The starting design is a 77-residue helical minibinder set against a YhcH/YjgK/YiaL family protein from Clostridia. Its first and third helices face the target. The structures and the effects on binding described here all come from computation, and none has been measured.

The target sequence is: MIIDTLDNLGFYFGMSKELDSAISVLKHYNLSALEAGEYPDFTDWSTDSVLKILEPEIVTDEKSIPWEYHENVIDVQCVLKGGSELIGYAPRNKLSGWEYDAEHDVAYSNDECNYLPLRLEEYDFAIFFPQDAHRKIKSSGTKGYHKVVFKVPVKKRSRWSF

The starting binder sequence is: SEEEEEEEEEIVREMLEFIERLLEKFRRKLPDEDYREMIRRLNEMKEEGADEEEAQKLFVMLMEIIRRANEEREEEQ

Backbone model:
């Protein structure tokens, strides 16, 4: 799991081509000018890889929000102007009772554990890898704030001859 | 400075290449008029040069066209 501010985004290049592309888009493009909606990224828009501009609802009751992880994507989240979010982080192996939806590549759990609270203020970002579980605990930003969610494919490593 | 200008030109070139890849990916999913206008503007910027603000506006235009086309398809299904 990574949490930082957009000003430090350049330190995170070099992990994969797919993640570098998402980092480059966050760094160089005016995503604040986009309307809320789903935007295909550099893949076919009929795939699971999408850029989402969300207008989150204010969340005041954490127990109605299950834990989640994604098996096949890296989840990159950035809070835009006026946004403030509290997100719970835990390694997914500290939780049980996962129900995986292969169609949408998401697992949910209502289990509980000791977790690390992450606060994302405006222009903070977090990167959740497949081993990272997260849960939105609170949204307390200005009503109508936007949030960027990049779903970035995990590069599948080729296994060639020995 | 000359180093800053070279960095901006590199950034803009990367932005235009990215926009071009998106435009080609969505070629058959966009209204013909929107596609032709985007290609025309893209080619002008590649030939005559562009600053970052112009490239950003082109990116936002493309993304808006893509979003509207996507929403219209979902409504018809």
């Amino acid at each position: 799991m990574i949490i930082d501010t957009l000003d430090n985004l350049g330190f995170y290049f070099g992990m994969s081509k797919e993640l570098d592309s998402a980092i480059s888009v966050l760094k160089h493009y005016n995503l604040s000018a986009l309307e809320a909606g789903e935007y295909p990224d550099f893949t076919d828009w009929s795939t699971d890889s999408v850029l989402k501009i969300l207008e989150p609802e204010i969340v005041t009751d954490e127990k109605s929000i299950p834990w989640e992880y994604h098996e096949n994507v890296i989840d990159v989240q950035c809070v835009l102007k006026g946004g403030s979010e509290l997100i719970g982080y835990a390694p997914r192996n500290k939780l049980s009772g996962w129900e995986y939806d292969a169609e949408h590549d998401v697992a949910y759990s209502n289990d509980e554990c000791n977790y690390l609270p992450l606060r994302l203020e405006e222009y903070d970002f977090a990167i959740f890898f497949p081993q990272d579980a997260h849960r939105k605990i609170k949204s307390s930003g200005t009503k109508g704030y936007h949030k960027v969610v990049f779903k970035v494919p995990v590069k599948k490593r080729s296994r060639w001859s020995f | 400075s000359e180093e800053e200008e070279e960095e901006e030109e590199e950034i803009v070139r990367e932005m235009l290449e990215f926009i071009e890849r998106l435009l080609e990916k969505f070629r058959r999913k966009l209204p013909d008029e929107d596609y032709r206008e985007m290609i025309r503007r893209l080619n002008e910027m590649k030939e005559e040069g562009a600053d970052e603000e112009e490239a950003q506006k082109l990116f936002v235009m493309l993304m808006e066209i893509i979003r509207r086309a996507n929403e219209e398809r979902e409504e018809e299904q």

The site is mostly loop, with short pieces of helix and strand. From binder helix 1, M15 and F18 rest against target Y29, and F18 also reaches target V25 and F42. Binder K25 hydrogen-bonds to the backbone of target F42 and T43, while F26 lies on target P40. From helix 3, Q56 hydrogen-bonds to the backbone of target H28 and N30. Binder F59, V60 and M63 cover a largely nonpolar patch made of target Y29, L31, A33, L34 and Y39. Farther along, I66 meets target P40, and R67 lies against target E35 and Y39. This design is the first running best.

The first design, E52->Q/F59->I, is expected to be a weaker binder, and the running best stays. Binder E52 only grazes target H28, whereas F59 sits among target Y29, L31 and L34. The mutant cannot be placed reliably on the target, so there are no new contacts to read. A smaller, branched isoleucine may fill that patch less well than a phenyl ring, but the pair does not isolate either mutation.

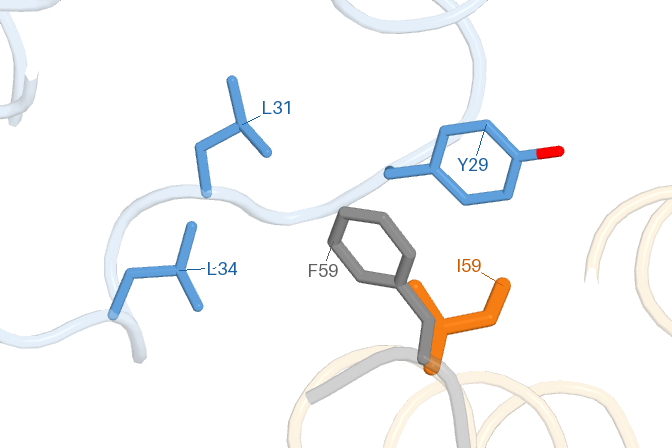
F59->I beside target Y29, L31 and L34, with the old side chain in gray, the new one in orange and the target's residues in blue. Throughout, dashed lines are the polar contacts of just the one model drawn; the text follows the consensus of the predictions, so the two can differ.

With E52->K/A69->N, predicted binding is essentially unchanged, and neither mutation is kept. Binder position 52 brushes target H28 whichever charge it carries, and position 69 has no lasting contact as alanine or asparagine. Both appear peripheral. Binder Q56 loses its hydrogen bond to target H28 and its contact with Y29, at no evident net cost.

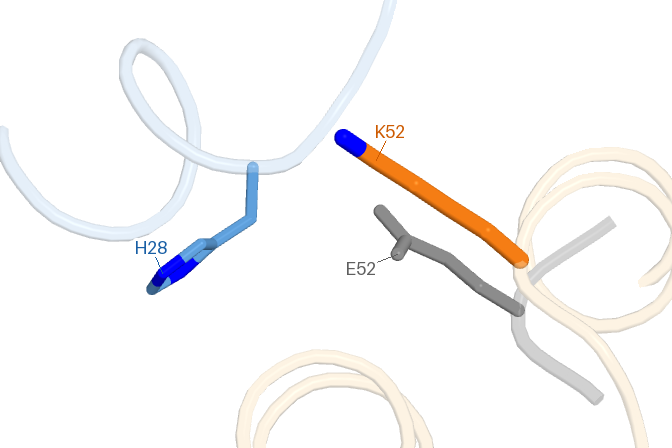
E52->K next to target H28.

F18->E/K29->L is predicted to impair binding greatly and is discarded. In the running best, binder F18 nestles against target V25, Y29 and F42, while K29 has no regular partner. No dependable bound structure emerges for the mutant. Glutamate at 18 is the likelier cause, since a charge among nonpolar groups gives up water with little in return, though a share for K29->L cannot be excluded.

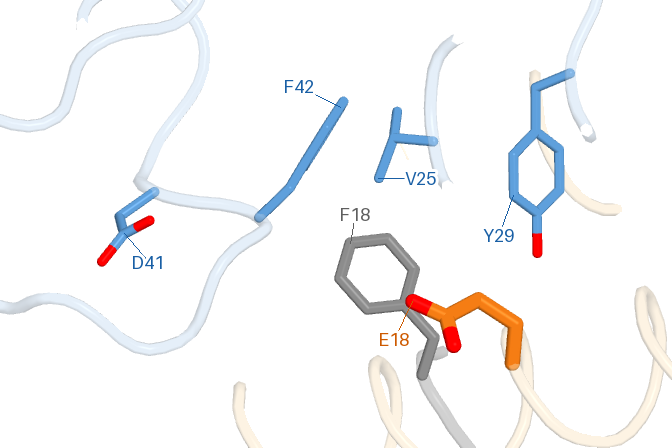
F18->E with target V25, Y29, D41 and F42.

The design carrying I11->Y/F26->Y is expected to bind about as well as the running best, which remains in place. Binder I11 hardly reaches target H28, but Y11 lies against it and hydrogen-bonds to the backbone of target K27. At binder position 26, tyrosine trades the nonpolar contact with target P40 for a hydrogen bond to its backbone and a contact with D41. Binder K25 gains a backbone hydrogen bond to target S46 and stops resting on T43. New hydrogen bonds need not pay, because the groups involved can already bond to water.

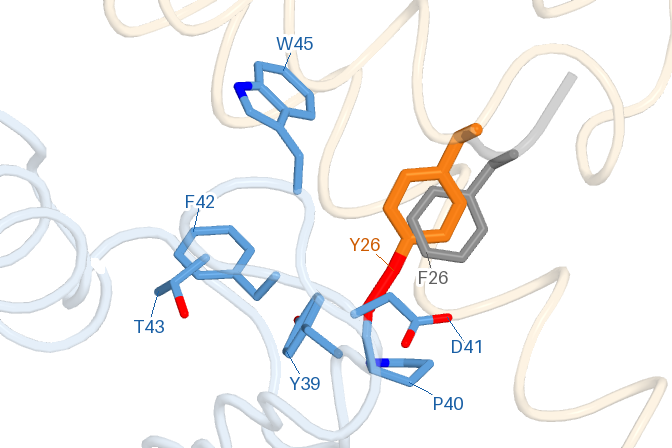
F26->Y with target Y39, P40, D41, F42, T43 and W45.

L22->N/R67->N gives what is expected to be a weaker binder, so it is set aside. Binder position 22 stays at the margin, skimming target F42 and now T43. The long R67 spans target E35 and Y39, whereas asparagine reaches only Y39. Binder K25 also loses its hydrogen bond to target T43 and its contact with D44. Shortening residue 67 is a plausible cause, but a polar residue at 22 could disturb helix 1 as well.

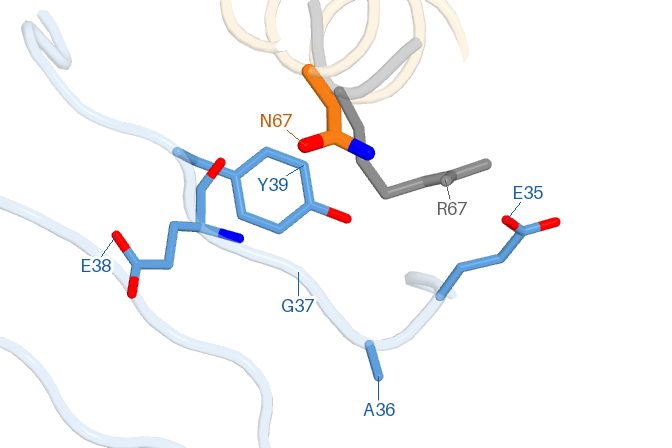
R67->N beside the target stretch from E35 to Y39.

The pair F26->V/Q56->M is predicted to impair binding and is not retained. Valine offers less reach than the binder's F26 ring, which lies on target P40. Methionine lacks the amide with which binder Q56 bonds to the backbone of target H28 and N30. Either loss could matter, and the mutant's placement is too uncertain to tell them apart.

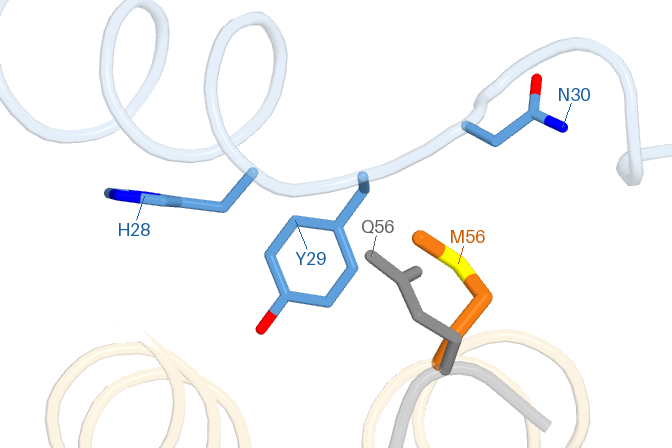
Q56->M with target H28, Y29 and N30.

F26->K is predicted to improve binding, and this design becomes the running best. Where the binder's phenylalanine simply rests on target P40, lysine hydrogen-bonds to the P40 backbone, lies along target D41 and forms a salt bridge with it. Elsewhere, binder I66 picks up target Y39, R67 picks up G37, and K25 exchanges its contact with T43 for a backbone hydrogen bond to S46. The earlier Y26 makes similar contacts without the salt bridge, and that design shows no gain. This suggests that positive charge is what suits this acidic part of the target, although Y26 comes with a second mutation.

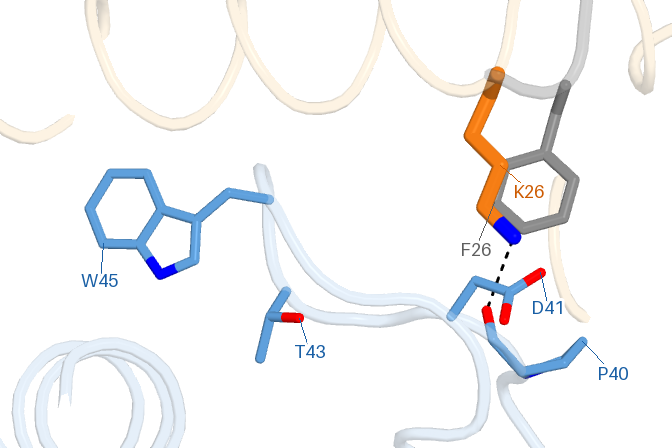
F26->K with target P40, D41, T43 and W45.

Adding D32->K leaves predicted binding where it is, and the mutation is not adopted. Binder position 32 is in helix 2 and makes no persistent contact with the target as either residue. Binder R67 slips off target G37 without apparent consequence. Positive charge seems to do little without a partner in reach.

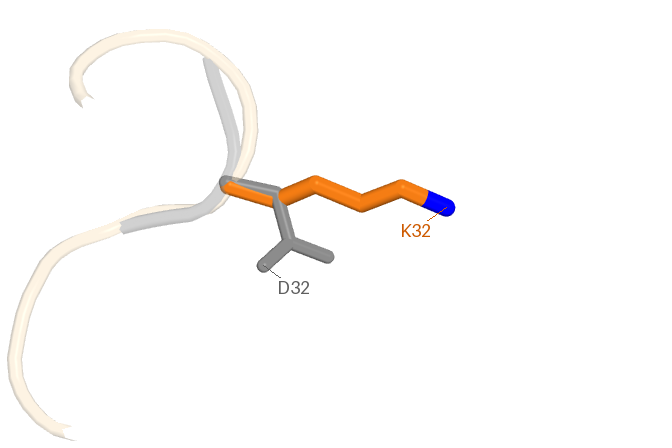
D32->K, with no target residue near enough to be drawn.

The N70->L design is expected to be a weaker binder and does not replace the running best. Binder N70, late in helix 3, lies against target P40. Leucine keeps that contact and adds target E38, but binder I66 loses Y39 and R67 loses G37. Binder E74 is also no longer close to the like-charged target E38, which ought to help. Perhaps a greasy side chain suits this acidic edge poorly, or it shifts the neighboring residues of the helix.

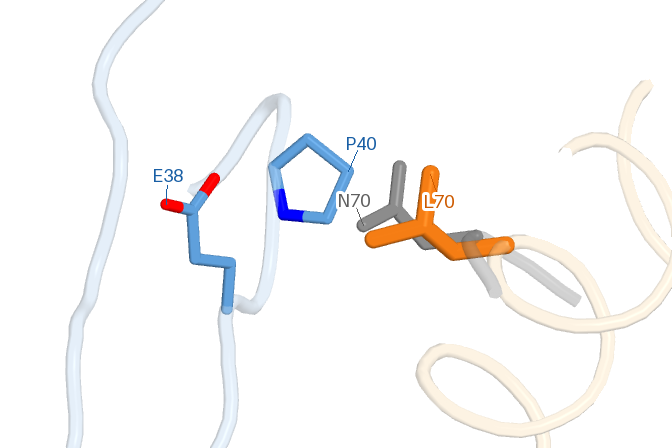
N70->L beside target E38 and P40.

R67->T is predicted to impair binding severely and is dropped. Binder R67 stretches across target E35, G37 and Y39, while threonine makes only glancing contact with E38 and Y39. Binder I66 loses target Y39, and Q56 loses its H28 hydrogen bond and Y29 contact. A new salt bridge from binder K25 to target D41 does not compensate. This single mutation shows that position 67 matters to the prediction. Together with the earlier asparagine, it suggests a need for arginine's length, its charge or both.

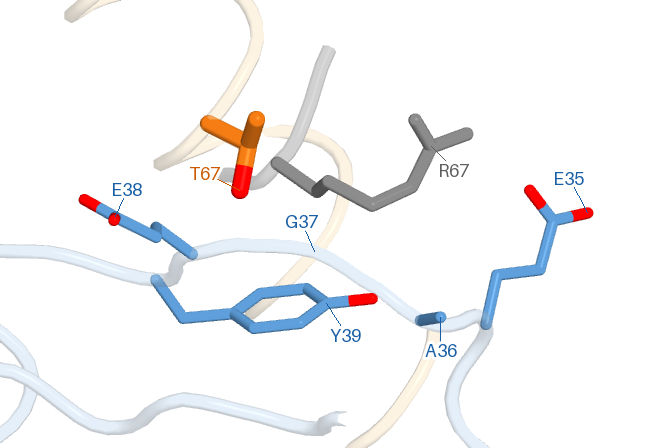
R67->T with target E35, A36, G37, E38 and Y39.

Although both substitutions are chemically conservative, F18->Y/F59->L is expected to be a much weaker binder, and the running best stands. The binder's two phenylalanines share target Y29, with F18 also meeting V25 and F59 meeting L31 and L34. The mutant has no trustworthy bound arrangement. An added hydroxyl at 18 may be hard to accommodate, and leucine at 59 may leave space unfilled. Every design that alters either ring fares worse, though none alters one alone.

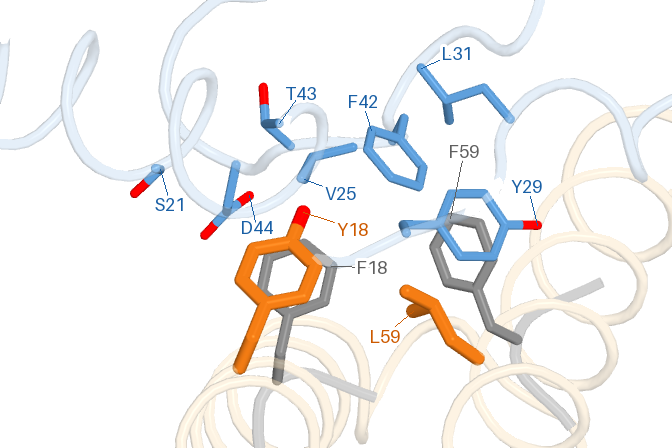
F18->Y and F59->L with target S21, V25, Y29, L31, F42, T43 and D44.

M63->I is predicted to impair binding by a wide margin and is left behind. Binder M63 lies between target L34 and Y39. Isoleucine holds Y39 and meets F42 but gives up L34, and binder F59 loses L34 too. In helix 1, L22 comes off target F42, K26 moves its backbone hydrogen bond from target P40 to D41, and E14 gains a hydrogen bond to target H28. Both residues at 63 are nonpolar, so shape is the likely issue: flexible, unbranched methionine can follow a surface that isoleucine, branched near the backbone, may not.

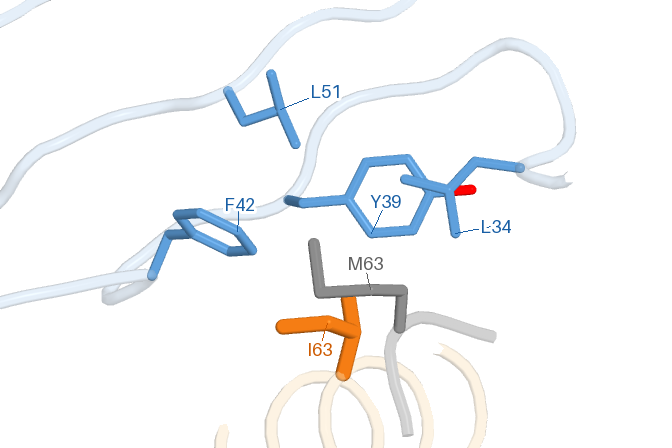
M63->I among target L34, Y39, F42 and L51.

With E64->L, the design is expected to be a weaker binder, so binder E64 stays. The glutamate just skims target E35 and Y39, and leucine skims only E35. Binder R67 gains a salt bridge to target E35 and a backbone hydrogen bond to A36, K26 gains one to D41, and E74 is no longer near target E38. Against this, binder I66 loses target Y39 and R67 loses G37. Many of these changes look favorable, and the contacts do not clearly explain the result.

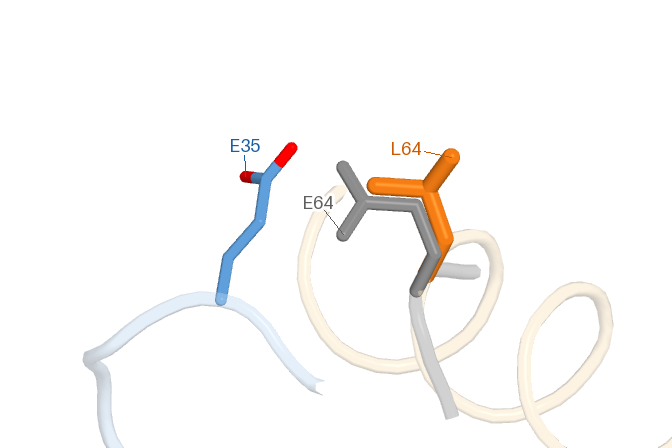
E64->L next to target E35.

R21->K/N70->D is predicted to impair binding and is not carried forward. At binder position 21, lysine preserves arginine's contact and salt bridge with target D44. At 70, aspartate still lies on target P40, but brings negative charge near target E38. Binder M15 gains target H28, while I66, R67 and E74 lose the same neighbors as they do with N70->L. That repeated pattern hints that replacing N70 unsettles this end of helix 3, though R21->K may contribute.

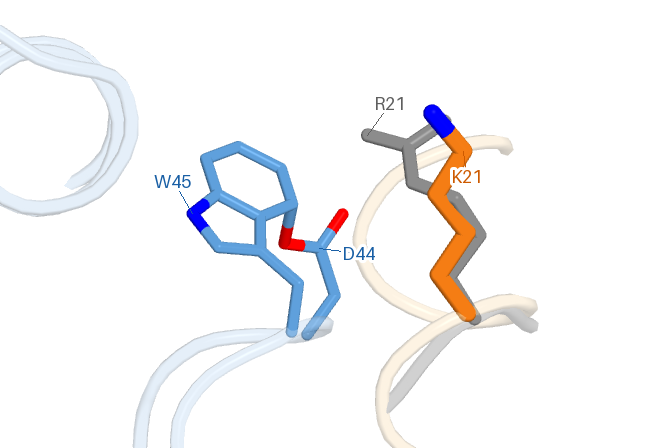
R21->K with target D44 and W45.

I11->L/E14->M is expected to be a much stronger binder and takes over as the running best. Beforehand, binder I11 has no stable contact and E14 only brushes target H28. Now L11 and M14, about one helical turn apart, both press against that histidine, and the only contact lost is between binder R67 and target G37. The two probably form a nonpolar cradle for the ring and extend the interface beside target Y29. Neither can take the credit alone. The earlier Y11 also reaches H28 in a design with no gain, so touching it may not be enough.

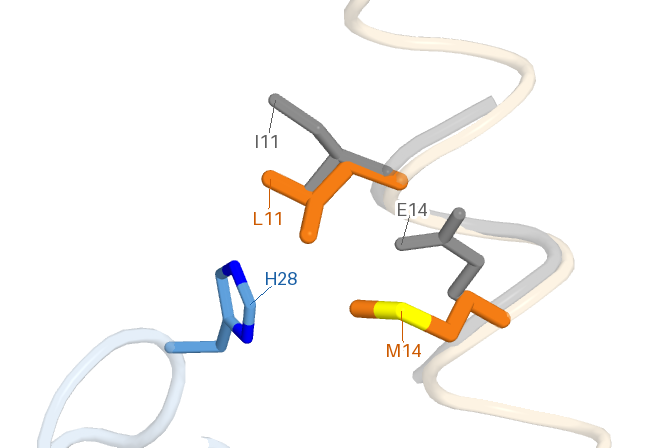
I11->L and E14->M around target H28.

On this new background, D32->K makes no appreciable difference to predicted binding and is not kept. Neither aspartate nor lysine at this helix 2 position engages the target, and the other contacts hold, in keeping with a position outside the interface.

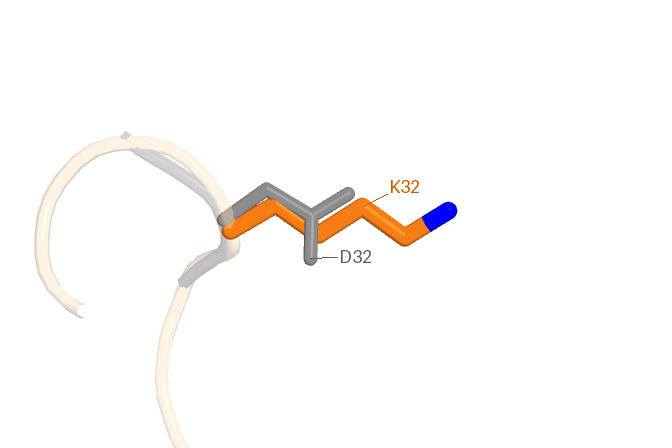
D32->K, with no target residue within drawing distance.

E17->D/K26->F is expected to be a weaker binder, leaving the running best as it is. Binder position 17 has no consistent target contact before or after. Phenylalanine at 26 still touches target D41, as binder K25 now does, but it can make neither the salt bridge nor the hydrogen bond to the P40 backbone. This agrees with the predicted gain from F26->K alone, though aspartate at 17 could also make helix 1 less stable.

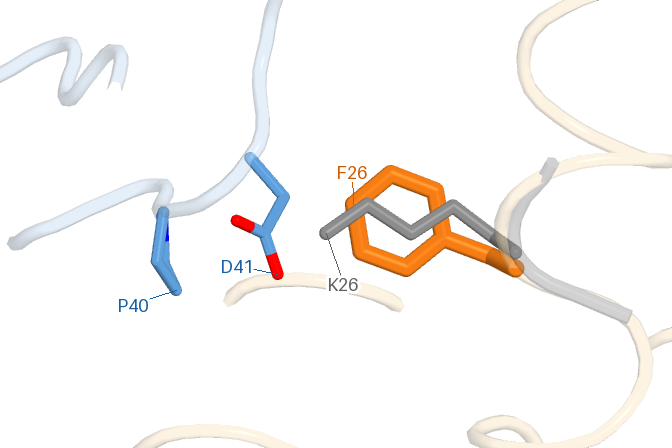
K26->F beside target P40 and D41.

The best design overall carries I11->L/E14->M/F26->K. It is expected to be a much stronger binder than the start, and its interface is modelled with confidence.

Its sequence is: SEEEEEEEEELVRMMLEFIERLLEKKRRKLPDEDYREMIRRLNEMKEEGADEEEAQKLFVMLMEIIRRANEEREEEQ

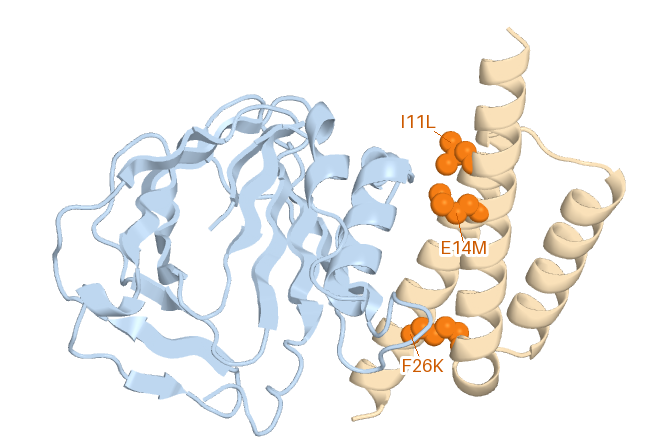
The whole final complex, with the target in pale blue, the binder in pale orange and the side chains that differ from the start as orange spheres.

Against this target, the predictions favor a nonpolar center bordered by long, positively charged side chains. The center consists of binder F18 and F59 around target Y29, supported by M15 and V60, and an unbranched methionine at 63 against target L34, Y39 and F42. Leucine at 11 and methionine at 14, taken together, extend it over target H28. At the acidic border, the predictions favor lysine at binder position 26 for target D41 and the P40 backbone, and arginine at 67 across target E35 and Y39. The best design also has salt bridges from binder R21 to target D44 and K29 to D41, and hydrogen bonds from K25 and Q56 to the target backbone, though no mutation tests these residues singly.

The predictions disfavor a short side chain at binder position 67, isoleucine at 63 and leucine at 64 or 70. On the evidence of paired mutations, they also argue against replacing either central phenylalanine or putting aspartate at 70. Binder positions 32, 52 and 69 appear tolerant of the changes tried, but offer no predicted gain.